User: Here are the sequences of a target, a Pseudomonadota protein with an HNH/Endo VII superfamily nuclease toxin domain, and a minibinder.

Target: MAGCPGTKNKKTTYEGKSRRDALRQAKRDAGIPNNQQPFEISRVDLGDGYGGNIRNAKGVPVQTRQYHYRDKQGSVVVIQEHSLGHSKATPLHGAEPHFNVRPVDKVNGKILDTGSVPDTHGHYNFPLGM

Starting binder: QRAVDIGDLYQAYLAGRSPREFYRALRRRAPGVDEDEARAIKRAPERDVDVASDLFLRLIRRLARQQ

Predicted starting complex, target first:
Amino acid sequence: MAGCPGTKNKKTTYEGKSRRDALRQAKRDAGIPNNQQPFEISRVDLGDGYGGNIRNAKGVPVQTRQYHYRDKQGSVVVIQEHSLGHSKATPLHGAEPHFNVRPVDKVNGKILDTGSVPDTHGHYNFPLGM
Amino acid sequence: QRAVDIGDLYQAYLAGRSPREFYRALRRRAPGVDEDEARAIKRAPERDVDVASDLFLRLIRRLARQQ
Repeated sequence: MAGCPGTKNKKTTYEGKSRRDALRQAKRDAGIPNNQQPFEISRVDLGDGYGGNIRNAKGVPVQTRQYHYRDKQGSVVVIQEHSLGHSKATPLHGAEPHFNVRPVDKVNGKILDTGSVPDTHGHYNFPLGM
Repeated sequence: QRAVDIGDLYQAYLAGRSPREFYRALRRRAPGVDEDEARAIKRAPERDVDVASDLFLRLIRRLARQQ
């Protein structure tokens, strides 16, 4: 069946057993060696898709950590770590921690927050215990 | 003791990029945490941010369960 090894696209989710499991799966899917440390770690405000920012219940912009890697072809791939912490519920109740895998524009170096890397899931979730 | 705002702590975690930043965030937002546990995060290898991240998240998980 076409879905037997698991369909991987923008609309699918990997349910990791832990942060380590989720991150390693994202790396494998993106063609990043699992032993590679990011060459850069950055922070950005989580965008809402309309030029503004997602904000938490206190009105503070939600930030995400970005891990910059290179795939086996030498191209930059960014893995973002965040939750949907813009809800009134705490991240532990209203949003799951996850990773997103983002392509980078080869010309301007911009991280394409609405793009997807081929054969990667849209989200790589992991539990944050209660 | 006043309850720790777990959501705020997690956002501070996401904003941090290094063991030292994680330690400062922890001390500011959860000052009641045992210093030896906080220092373990501070001493995590800087080249492998996942070690500090895993320690911090484990601590967040524990604090959430205690409340």

Where do they meet?

Expert: Mainly the binder's first and fourth helices face a site that includes the target's helical R19, L23 and K27, strand residues I41, R43, R65, Y67 and E81, and loops around Q37 and L128. All structures and outcomes here are computed, not measured. Each variant is built on and compared with the reference, the best design so far.

User: How does the binder mutation L14Y affect the predicted favourability of binding?

Expert: It drops sharply. L14, in the first helix, lightly brushes the target's R43, Q63, T64, R65 and E81. Tyrosine yields no reliable pose, perhaps because its ring is too bulky here.

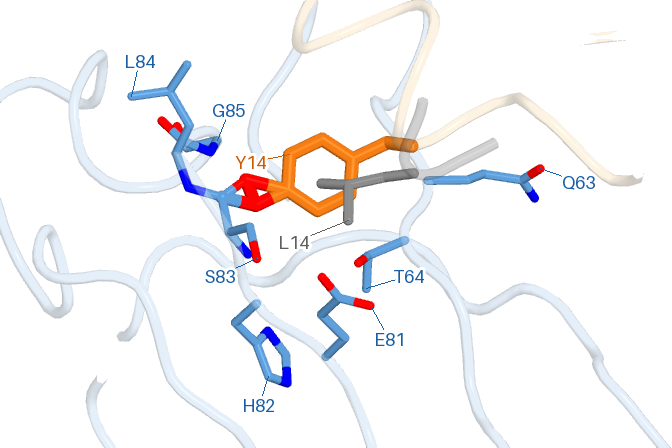
L14Y near target Q63, T64 and E81 to G85, with the old side chain gray, the new one orange and target residues blue. Here and below, any dashes link polar atoms that lie close in one sampled model; the text counts only contacts that most of the models share.

User: Would D8E tighten or loosen the modelled grip?

Expert: Tighten it, so this becomes the reference. In the first helix, D8 grazes target K58, while E8 has no stable contact. The pose shifts: binder D50 and D54 settle against target L23 and R19, and binder R17 loses an unfavourable approach to target R43. The benefit seems indirect.

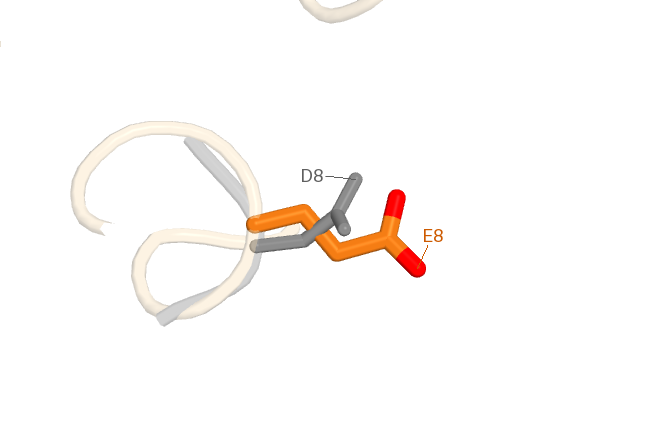
D8E, with the old binder overlaid on the new pose and no target residue close enough to draw.

User: How would you describe the impact of L57Q?

Expert: Strongly negative, the predictions say. L57, in the fourth helix, rests against target S83 and L84. Glutamine instead hydrogen-bonds to the target's G129 backbone in a different pose. A nonpolar side chain may help preserve the original arrangement.

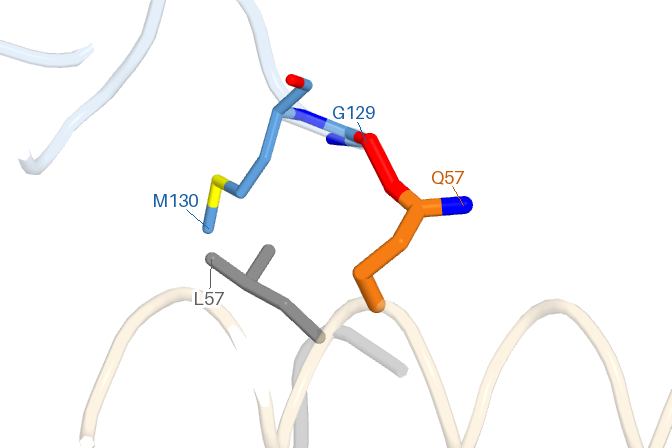
L57Q near target G129 and M130, with the old binder overlaid on the new pose.

User: Does the Y13W variant gain or lose predicted affinity?

Expert: It loses a great deal. Y13, in the first helix, hydrogen-bonds to target R65, Y67 and E81 and lies against that arginine. Tryptophan is larger and lacks the hydroxyl, which may explain why no dependable pose emerges.

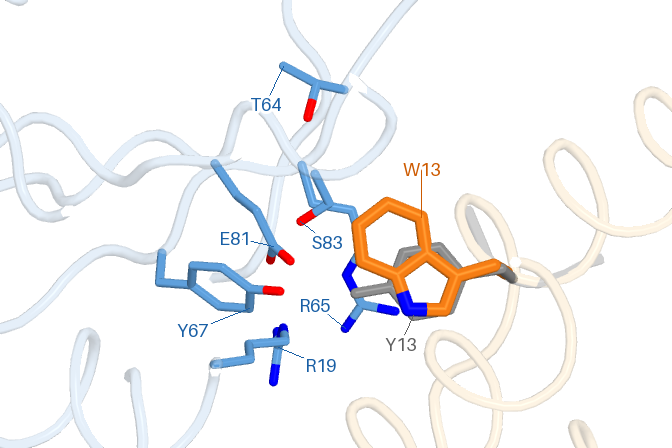
Y13W among target R19, T64, R65, Y67, E81 and S83.

User: What's the expected effect of D50E?

Expert: Positive. D50, in the fourth helix, pairs with target R19 and touches L23. Glutamate keeps L23, forms a salt bridge with K27, hydrogen-bonds to Y69 and the Q37 backbone, and nestles against P38. Its extra reach probably makes this possible. Meanwhile, binder D54 pairs with target R19, and binder D48 bonds to target Q37. This is the new reference.

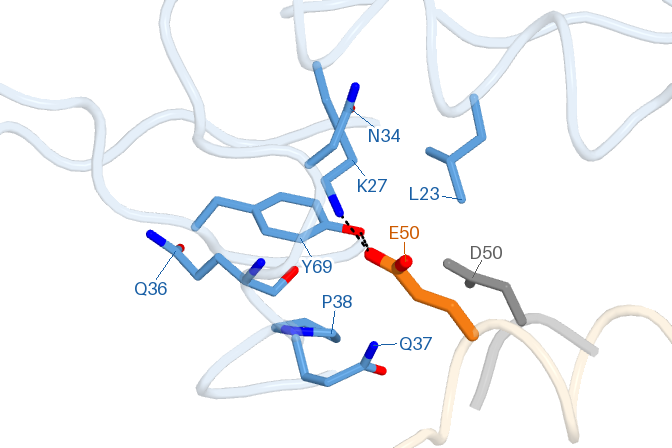
D50E among target L23, K27, N34, Q36, Q37, P38 and Y69.

User: What does S53D do to the computed favourability of binding?

Expert: It falls steeply. S53, in the fourth helix, hydrogen-bonds to target R65. Aspartate forms salt bridges with target R19 and R65, but the pose shifts and binder Y13 loses hydrogen bonds to both. The new charge may disturb the surrounding network.

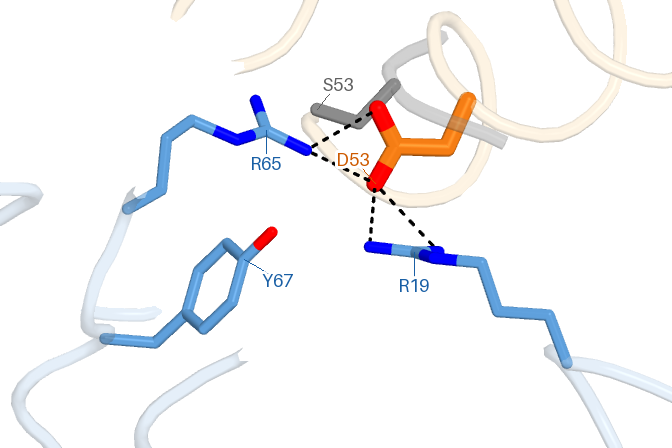
S53D beside target R19, R65 and Y67.

User: Now that E50 is present, would L57Q tighten or loosen the grip?

Expert: Loosen it considerably, in the model. Here L57 only skims target R19, E81 and S83. Glutamine bonds to the target's G129 and M130 backbone, again in a different pose. New hydrogen bonds need not mean a better fit.

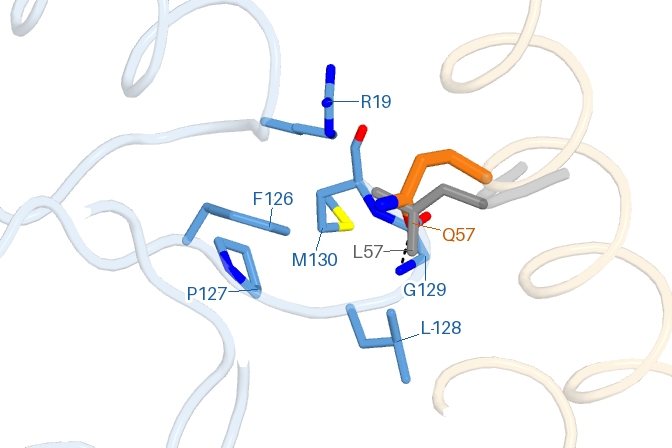
L57Q near target R19 and F126 to M130, with the old binder overlaid on the new pose.

User: How would you describe the impact of D48Q?

Expert: Very negative, as predicted. D48, in the loop before the fourth helix, touches and hydrogen-bonds to target Q37. Glutamine keeps the bond but loses the close fit and the charge. That small contact change hardly explains so large a drop.

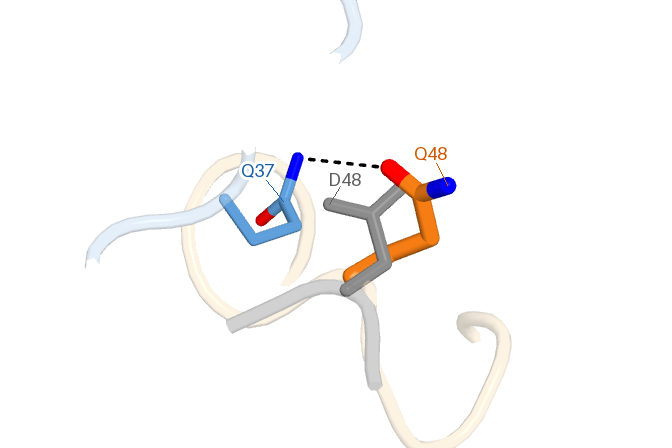
D48Q beside target Q37.

User: Does R47N gain or lose affinity?

Expert: Neither; predicted affinity is about the same, and the reference stays. Both residues merely graze target Q37 from this loop, though binder R17 now approaches the like-charged target R65.

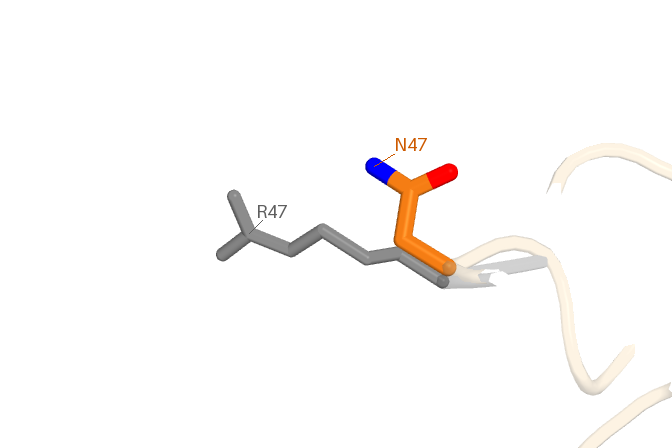
R47N, with no target residue close enough to draw.

User: And the modelled effect of D48Y, briefly?

Expert: Strongly negative. Replacing the aspartate that holds target Q37 leaves no trustworthy pose. As with glutamine, a larger, uncharged side chain seems ill suited to this loop.

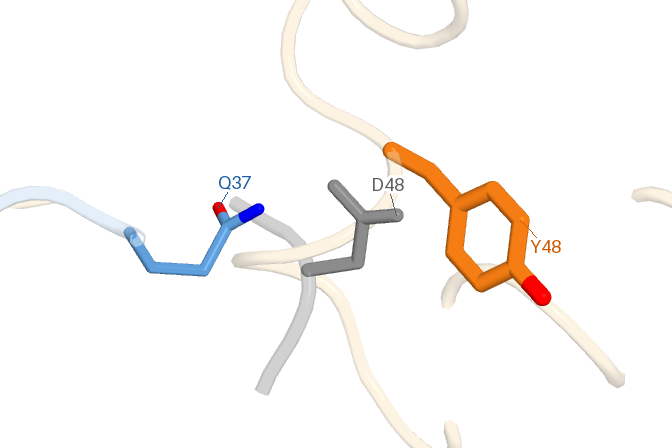
D48Y beside target Q37, with the variant overlaid on the earlier pose.

User: How does R2P+E35D+V49I affect the favourability of binding?

Expert: It is predicted to rise, and all three carry forward. Loop positions 2 and 35 have no lasting target contact before or after. In the fourth helix, I49 keeps valine's backbone bond to target Q37 and its nonpolar contact with P38 and I41. Binder Y10 loses a bond to the target's Q63 backbone. The contacts don't explain the gain, and no single mutation can be credited.

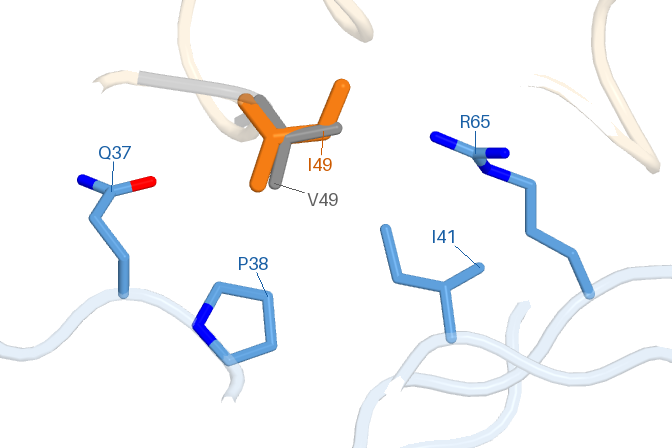
V49I beside target Q37, P38, I41 and R65.

User: On this reference, would S53D tighten or loosen the grip?

Expert: Loosen it greatly, according to the prediction. Aspartate replaces serine's hydrogen bond with salt bridges to target R19 and R65 and a bond to Y67. However, binder D54 loses target R19, binder R17 loses target E40, and binder L14 leaves target R43. Again, the added charge seems to come at its neighbours' expense.

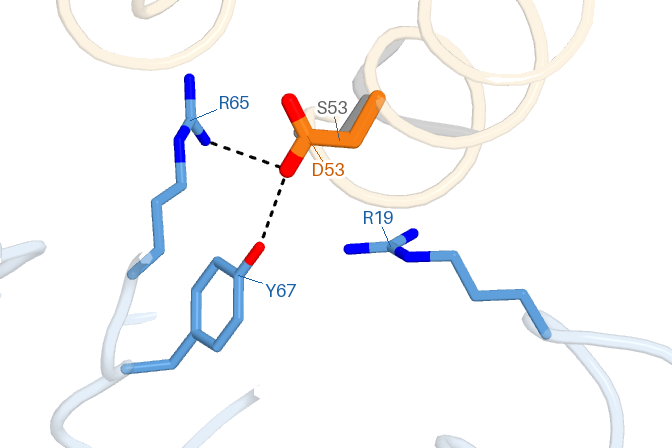
S53D with target R19, R65 and Y67.

User: How would you describe the impact of Y13D?

Expert: Severely negative, by the computation. Y13 now bonds to target R19, Y67 and E81 while lying against R65. Aspartate gives no credible pose, plausibly because it lacks the ring's reach and puts negative charge near E81.

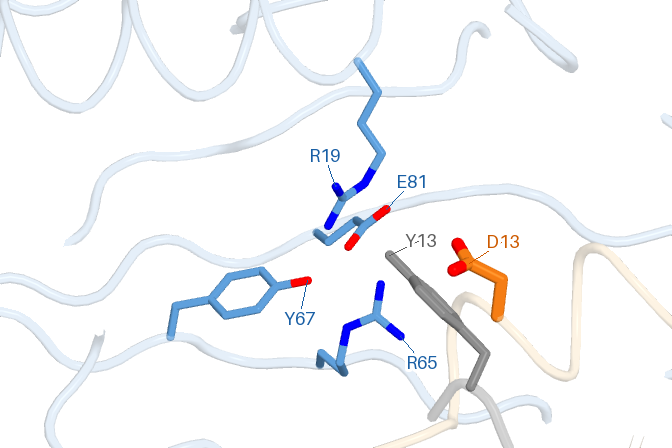
Y13D among target R19, R65, Y67 and E81.

User: Does the binder variant L14N+D48E+R65K gain or lose affinity?

Expert: It loses much of its predicted affinity. L14 sits against target R43, Q63, T64 and R65; asparagine bonds to the Q63 backbone but gives up R43. E48 still bonds to target Q37, less snugly. The binder's own position 65, in the fourth helix, has no persistent contact either way. Binder R17 also loses target E40. The blame cannot be assigned to one mutation.

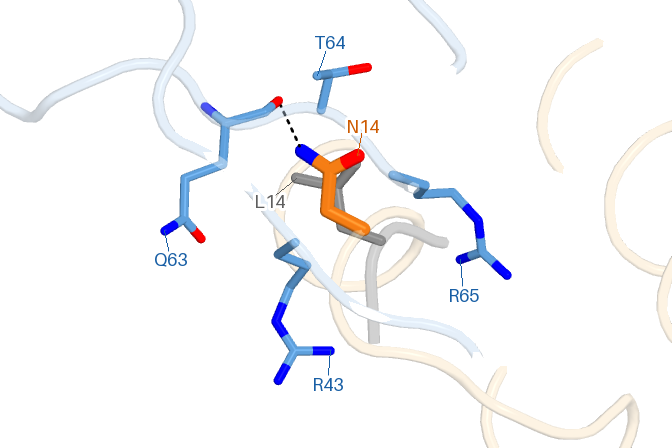
L14N beside target R43, Q63, T64 and R65.

User: What's the predicted effect of E50D?

Expert: Negative. Aspartate retains target L23 and the K27 salt bridge but loses Q37, P38 and Y69, and binder D48 also releases Q37. This suggests that length matters as well as charge.

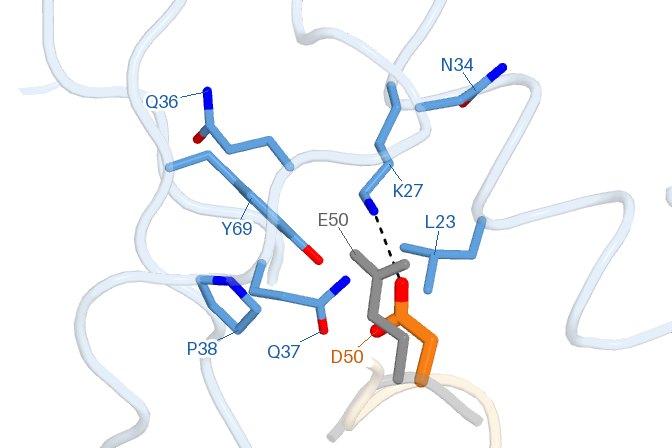
E50D among target L23, K27, N34, Q36, Q37, P38 and Y69.

User: How does I49Y affect the computed favourability of binding?

Expert: It barely changes, so the reference stays. Tyrosine keeps the backbone bond to target Q37 and the contact with P38, but loses I41. Binder Y13 gains a bond to target R65, while binder D48 sits less closely against Q37. These changes may offset one another.

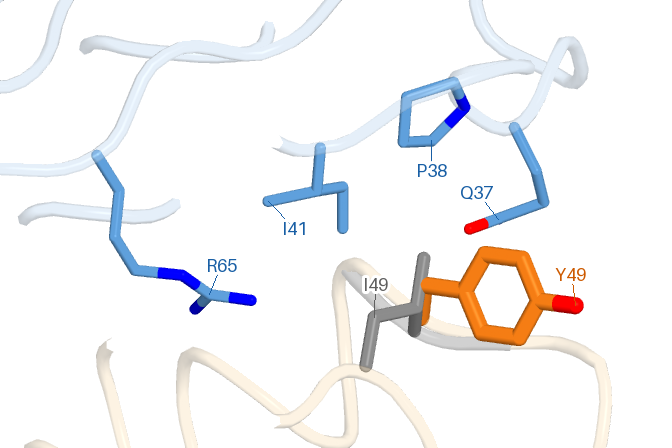
I49Y beside target Q37, P38, I41 and R65.

User: Which design is best overall?

Expert: The one carrying R2P+D8E+E35D+V49I+D50E. It is predicted to bind far better than the start, with a confidently modelled interface.

Final binder: QPAVDIGELYQAYLAGRSPREFYRALRRRAPGVDDDEARAIKRAPERDIEVASDLFLRLIRRLARQQ

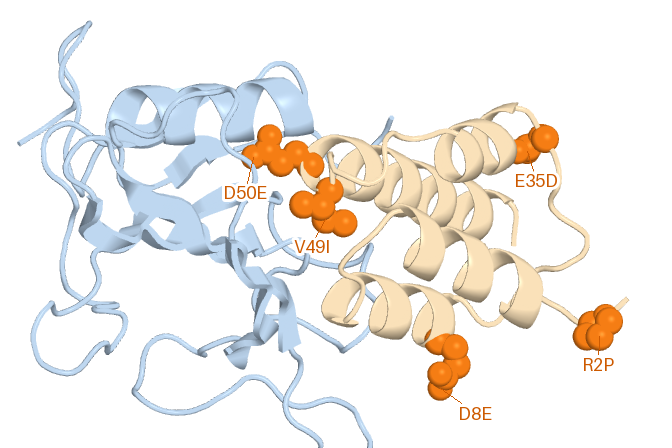
The final complex, with the target pale blue, the binder pale orange and side chains that differ from the start as orange spheres.

User: What does this target want from a binder?

Expert: The predictions favor tyrosine at binder position 13, reaching target R19, R65, Y67 and E81, with leucine beside it at 14. They favor aspartate at 48 for target Q37, a hydrophobic residue at 49 against P38, and glutamate at 50, long enough to engage K27, Q37 and Y69 together. Small, neutral serine suits 53, leucine suits 57, and glutamate is preferred at 8, apparently indirectly. Binder R17 and D54 supply salt bridges to target E40 and R19, though neither is mutated here.

The predictions argue against tryptophan or aspartate at 13, tyrosine at 14, glutamine or tyrosine at 48, shortening E50, and glutamine at 57. They also disfavor aspartate at 53, however inviting the target's nearby arginines look.